A binder to this site on the hydrogenase nickel incorporation protein HybF, from an unclassified Actinomycetota bacterium, faces a mixed chemical problem. The largely helical surface places flexible methionines and other nonpolar side chains, which gain from leaving water, next to acidic groups, which are costly to bury without a partner.

The target sequence is: MHEIGITQGIIDRAREAAVQNGAERITEVHIVITPVADFTEDALQMFFTMLTEDDDLFRGAVLHADHRPVAATCQECGDEFSVEAPGPTCPKCGSFNVRLDPEAPMVQLTDVIIDEG

The starting binder is a nanobody: QVQLQESGGGLVQPGGSLRLSCAASGSLSGASAVGWYRQVPGKERELVATILRSGTEFFADSARGRFTISRGNAKNTVYLQMNNLKPEDTAVYYCWSFRKRGTYTQTWGQGTQVTVSS

Co-folded model of the target and the binder:
Amino acid sequence: MHEIGITQGIIDRAREAAVQNGAERITEVHIVITPVADFTEDALQMFFTMLTEDDDLFRGAVLHADHRPVAATCQECGDEFSVEAPGPTCPKCGSFNVRLDPEAPMVQLTDVIIDEG
Amino acid sequence: QVQLQESGGGLVQPGGSLRLSCAASGSLSGASAVGWYRQVPGKERELVATILRSGTEFFADSARGRFTISRGNAKNTVYLQMNNLKPEDTAVYYCWSFRKRGTYTQTWGQGTQVTVSS
């Protein structure tokens, strides 16, 4: 399951940012999740809570997920459109042959809110 | 080392209810999370419901409001009460536990089939 490793990576990056800023607490972790992800926000929320439960730096921290669409191009008709959900079809011609933006991440850490004590 | 065995699956009509049980070969109190995943053929297993060691519960959007999760008195069982079942709930349901001891360890049951059909 991807979500365990992805969630741990988010936690590690958030910790690094907090330590660099001298934080005693992280109060909020903000991420973007896109339709490229093959897992749900619910899974990320569960693993975030579970992986941080014994970590004083993350005591009481909330994970905020923003769902962001991804740019896509139909490979049959060339139409350009926005994808909001996994498994897209072209809105113009109905083709399943759709290329998502290759630079789009599954998940990206966007902000860490800290409490310096 | 803990072994998980599911029971309670079966055929049920839409709108019906079903209670799944998971028996562990030992205590689940050391697990960081216990609960249920499900799998439709050709898809990845997906979260249904879990309880963390803290007592915090998580539900998939598709299950929230219809399913409840609970532990048995003996601390080695987990129940999934499924109400208002729909055809899209048809899947193999797996009991699942997760331990964090240096690394991550997942334990899965063998699965029990739930079929919601007229």

Nothing here is measured, and all structures and outcomes come from a model that predicts structure. Residues are numbered sequentially along each chain, not by an antibody scheme. Each round mutates the working design, the best nanobody so far.

Round 1 changes Ala33 to Thr in CDR1, where the alanine only grazes target Met50. The mutation is computed to be unfavorable and is dropped. The variant has no reliable placement on HybF, so contacts cannot explain the result.

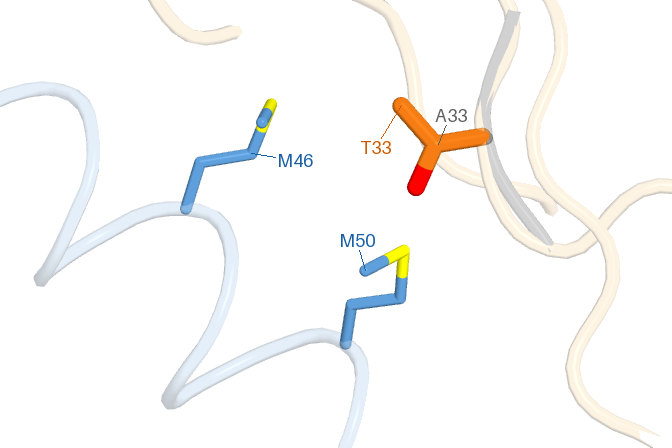
Ala33 to Thr near target Met46 and Met50, with the old side chain in gray, the new one in orange and target residues in blue. The close-ups each come from a single predicted structure, whose polar contacts are dashed; some don't hold up in repeat predictions, and the text doesn't count them.

Round 2 pairs Leu52 to Phe with Phe59 to Val in CDR2. Leu52 rests against target Thr49 and Met50, while Phe59 scarcely reaches target Asp42. The pair scores below the working design. Its binding geometry is uncertain, and neither mutation can be blamed separately.

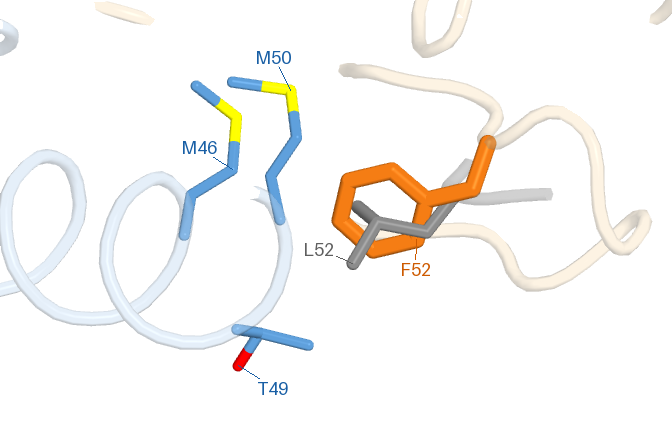
Leu52 to Phe beside target Met46, Thr49 and Met50.

Round 3 takes Phe58 to Leu, replacing a CDR2 ring that lies across target Gln45, Met46 and Thr49. The result is a predicted loss, so Phe58 stays. Leucine keeps Met46 and Thr49 but misses Gln45, and among other shifts binder Trp96 leaves Met46. A flat ring probably covers this stretch of helix better than a branched chain.

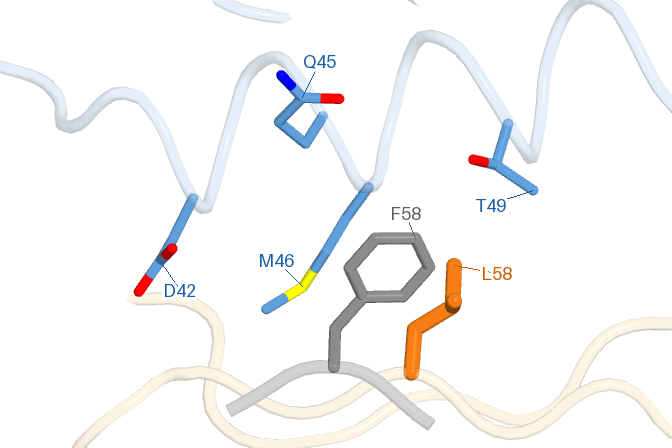
Phe58 to Leu with target Asp42, Gln45, Met46 and Thr49.

Round 4 mutates Phe98 to Arg in CDR3, where the ring contacts target Ile4, Phe47 and Met50. This is predicted to be severely damaging and is discarded. No trustworthy complex emerges, plausibly because a charged group would have to shed water among nonpolar residues that cannot compensate it.

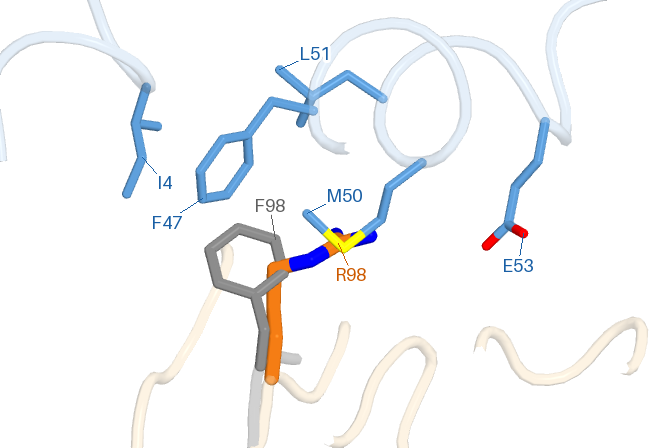
Phe98 to Arg, overlaid on the earlier design's pose, near target Ile4, Phe47, Met50 and Leu51.

Round 5 tries Phe58 to Asn, exchanging the ring over target Gln45, Met46 and Thr49 for a short amide. The variant scores below the working design. The model cannot dock it with confidence, perhaps because too little nonpolar surface remains to cover Met46.

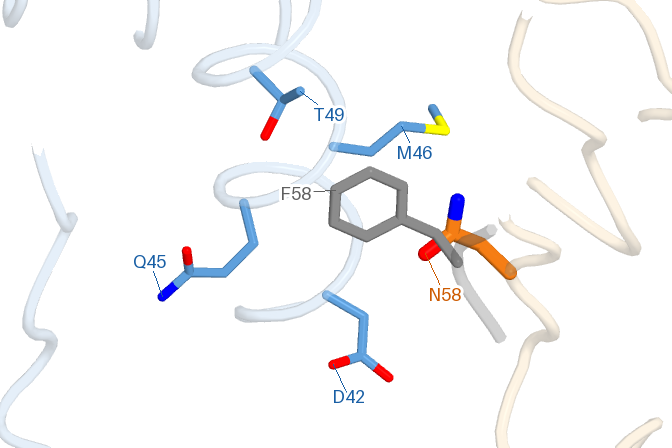
Phe58 to Asn with target Asp42, Gln45, Met46 and Thr49.

Round 6 changes Phe58 to Gln, putting a longer amide over the same target residues. It is computed to be unfavorable, leaving the starting design in place. Glutamine touches Met46 and Thr49 and hydrogen bonds to the Met46 backbone, but loses Gln45, while binder Phe98 parts from target Phe47. The new hydrogen bond apparently does not repay the loss of the ring.

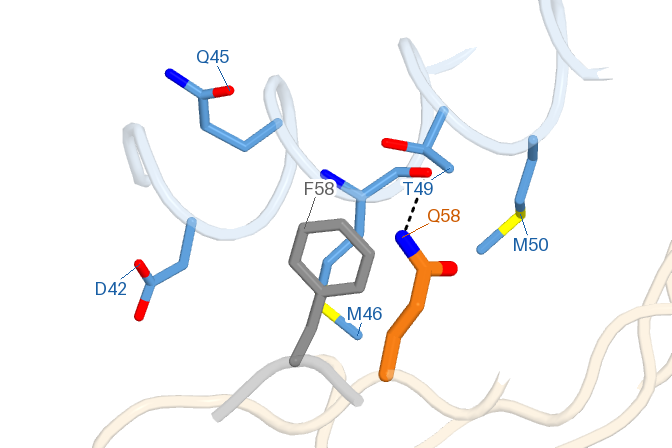
Phe58 to Gln among target Gln45, Met46, Thr49 and Met50.

Round 7 makes Ser32 to Asn in CDR1, where the serine sits against target Met50. This brings a predicted gain, and Asn32 enters the working design. Asparagine touches the same methionine, and binder Leu47 loses its contact with target Asp42. These contacts do not explain the improvement.

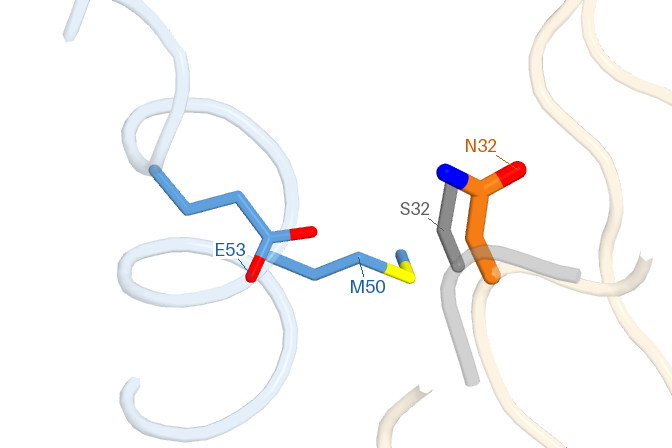
Ser32 to Asn near target Met50 and Glu53.

Round 8 combines Asn32 to Ile with Trp96 to Gln. Asn32 touches target Met50, and the CDR3 tryptophan spans target Met1, Met46 and Phe47. The combination is predicted to be damaging and is set aside. Ile32 still meets Met50, but Gln96 has no lasting contact with HybF. Removing the broad indole from a nonpolar patch is the likelier cause, although it is not tested alone.

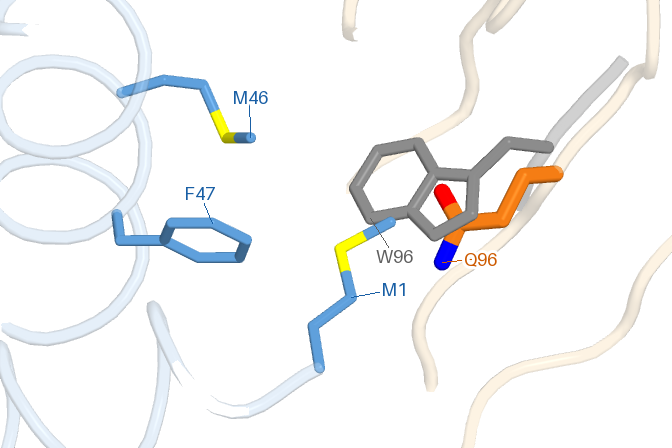
Trp96 to Gln with target Met1, Met46 and Phe47.

Round 9 takes Phe98 to Leu, replacing the ring against target Ile4, Phe47 and Met50. The mutation is computed to be favorable and is carried forward. Leucine holds Ile4 and Met50 while giving up Phe47. Among several shifts elsewhere, binder Ser54 gains a hydrogen bond to target Glu53, and binder Phe58 and Ala60 meet target Asp42. Taken with the arginine result, this suggests that the position needs nonpolar character, and that a smaller side chain lets the nanobody settle differently.

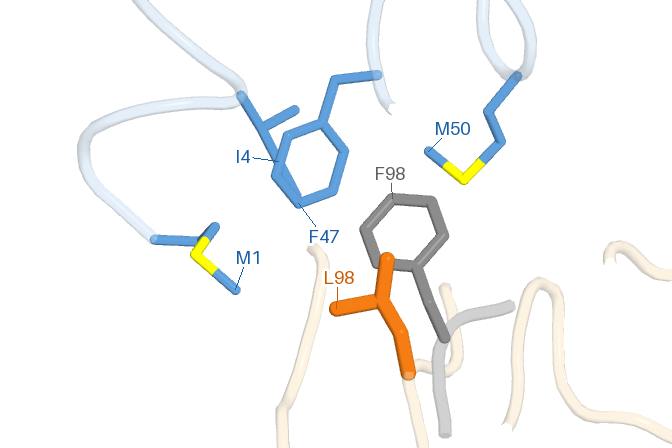
Phe98 to Leu among target Met1, Ile4, Phe47 and Met50.

Round 10 repeats Phe58 to Leu in this new setting, where the ring contacts target Asp42, Gln45 and Met46. It scores below the working design. Leucine reaches only Met46 and Thr49, binder Asp61 loses its backbone hydrogen bond to Asp42, and binder Trp96 leaves target Phe47. The preference for a ring seems to survive the rearrangement.

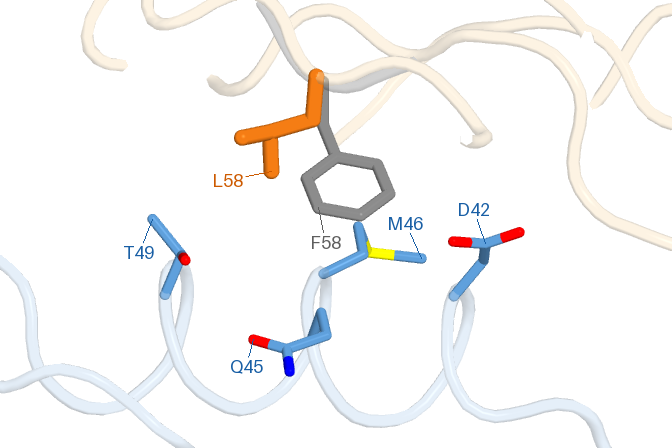
Phe58 to Leu beside target Asp42, Gln45, Met46 and Thr49.

Round 11 joins Phe58 to Tyr with Gln106 to Ser. The phenylalanine lies on target Asp42, Gln45 and Met46, and the CDR3 glutamine now rests on target Met1. Together they are predicted to be advantageous, and both mutations are kept. Tyr58 preserves the ring contacts and adds a hydrogen bond to Asp42, while Ser106 stays on Met1. Binder Tyr37, Leu47 and Thr50 regain Met1, Asp42 and Met46, respectively. A phenol suits a spot where a carboxylate borders a methionine, but the gain cannot be assigned to either mutation alone.

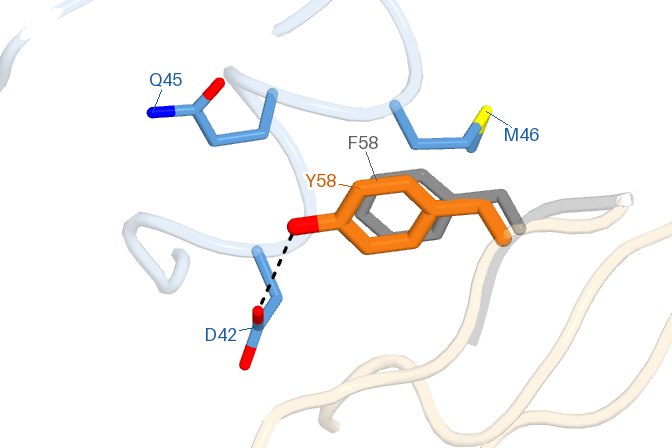
Phe58 to Tyr with target Asp42, Gln45 and Met46.

Round 12 tests Asn32 to Asp with Ser106 to Gly. By now Asn32 only brushes target Met50, while Ser106 contacts target Met1. A predicted loss follows, and neither is retained. Asp32 remains marginal, and Gly106 makes no consistent contact. Losing the Met1 contact could be responsible, as could adding negative charge near an acidic target.

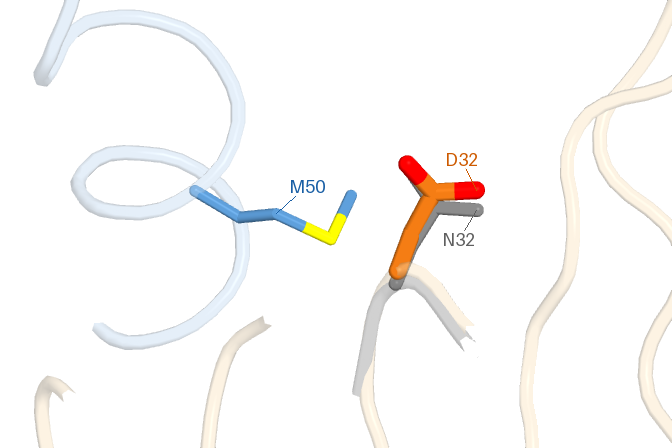
Asn32 to Asp near target Met50.

Round 13 changes Tyr104 to Leu in CDR3, where the ring covers target Ile4, Met50 and Leu51. The variant scores far below the working design. Leucine only skims those residues, and hydrogen bonds from binder Thr56 to target Glu53 and from binder Tyr58 to target Asp42 disappear. The reach of tyrosine probably helps seat the whole interface, which nonpolar character alone does not achieve.

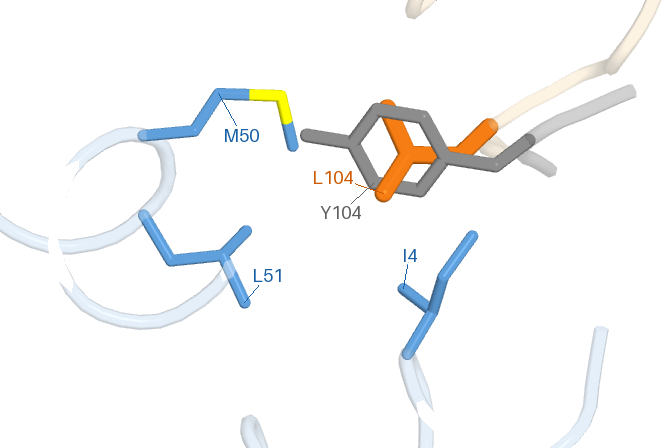
Tyr104 to Leu with target Ile4, Met50 and Leu51.

Round 14 mutates Ser106 to Leu at the contact with target Met1. This is computed to be strongly unfavorable, so serine stays. The model finds no dependable binding mode. Since glutamine is accommodated here in earlier designs, length alone is an unlikely cause, and the branched, nonpolar bulk of leucine may be the difficulty.

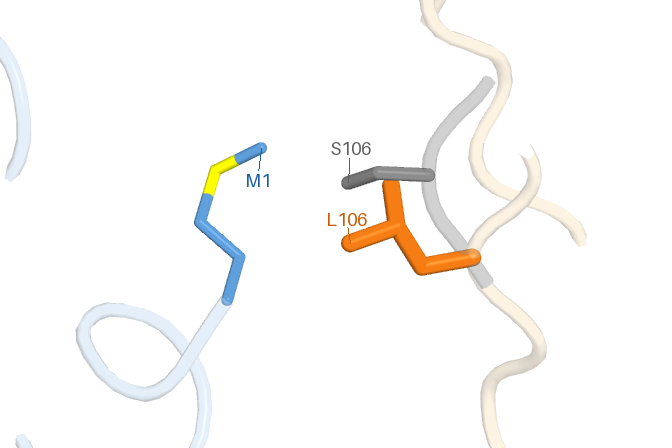
Ser106 to Leu beside target Met1.

Round 15 couples Leu52 to Val with Ser54 to Ala in CDR2. Leu52 leans on target Thr49 and Met50, and Ser54 hydrogen bonds to target Glu53. The predicted loss is large, and the pair is dropped. Valine retains only Met50. Ala54 touches Glu53 and makes a backbone hydrogen bond with it, but binder Thr56 loses its own bond to that glutamate. Shorter reach and a missing hydroxyl may both contribute.

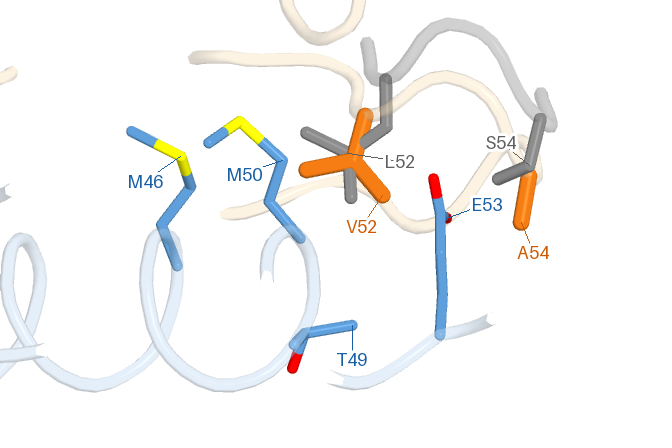
Leu52 to Val and Ser54 to Ala with target Met46, Thr49, Met50 and Glu53.

Round 16 takes Ser54 to Ile, replacing the hydroxyl that bonds to target Glu53. The mutation is predicted to be damaging and is not kept. Isoleucine merely lies against Glu53, and the bond from binder Thr56 is again lost, although binder Arg53 gains a salt bridge to target Asp54. The Glu53 carboxylate likely prefers hydroxyl donors to a hydrocarbon neighbor.

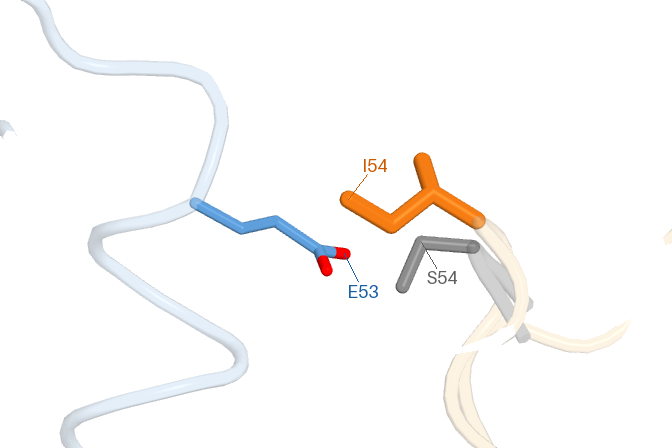
Ser54 to Ile next to target Glu53.

Round 17 combines Thr50 to Ile with Tyr58 to Phe in CDR2. Thr50 touches target Met46, while Tyr58 lies across target Asp42, Gln45 and Met46 and hydrogen bonds to the aspartate. The pair scores below the working design. Ile50 keeps Met46, but Phe58 trades Asp42 for target Thr49, and binder Ala60 also leaves Asp42. This fits a useful role for the tyrosine hydroxyl, though the isoleucine may share the cost.

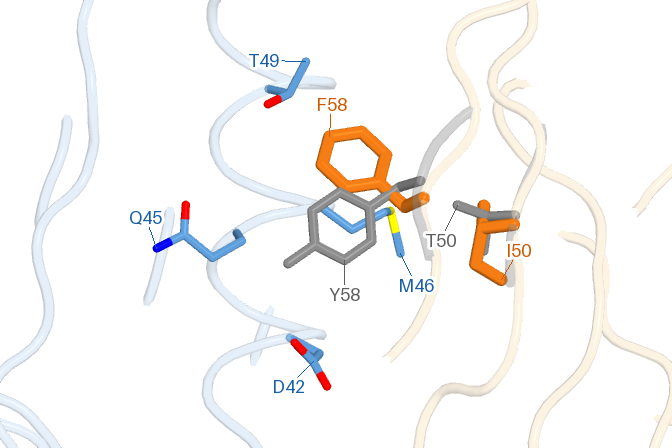
Tyr58 to Phe and Thr50 to Ile with target Asp42, Gln45, Met46 and Thr49.

The best design overall is the one from round 11, carrying Ser32 to Asn, Phe58 to Tyr, Phe98 to Leu and Gln106 to Ser. It scores far above the starting nanobody, and its interface is predicted with confidence.

Its sequence is: QVQLQESGGGLVQPGGSLRLSCAASGSLSGANAVGWYRQVPGKERELVATILRSGTEYFADSARGRFTISRGNAKNTVYLQMNNLKPEDTAVYYCWSLRKRGTYTSTWGQGTQVTVSS

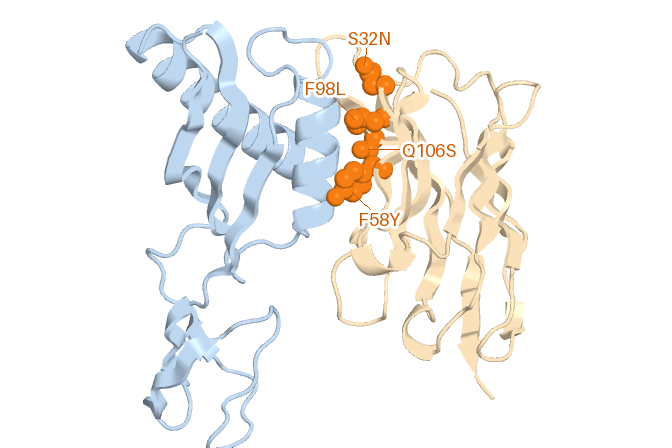
The final complex, with HybF in pale blue, the nanobody in pale orange and side chains that differ from the start as orange spheres.

Against HybF, the predictions favor nonpolar cover over target Met1, Ile4, Met46, Phe47, Met50 and Leu51, with shape matched to each position. On the binder, that means aromatic rings at 58 and 104 and leucine at 98. Trp96 and Leu52 also appear to carry the interface, although they are only changed alongside other mutations. At the acidic edges, the predictions favor hydroxyl donors: binder Ser54 and Thr56 for target Glu53, and probably binder Tyr58 for target Asp42. Serine fits at binder position 106, and asparagine is preferred to serine at 32 for reasons that remain unclear.

The computed results argue most strongly against arginine at binder position 98, leucine at 104 or 106, and trimming 52 and 54 together. They also discourage removing the ring at 58 or placing a bulky nonpolar side chain at 54.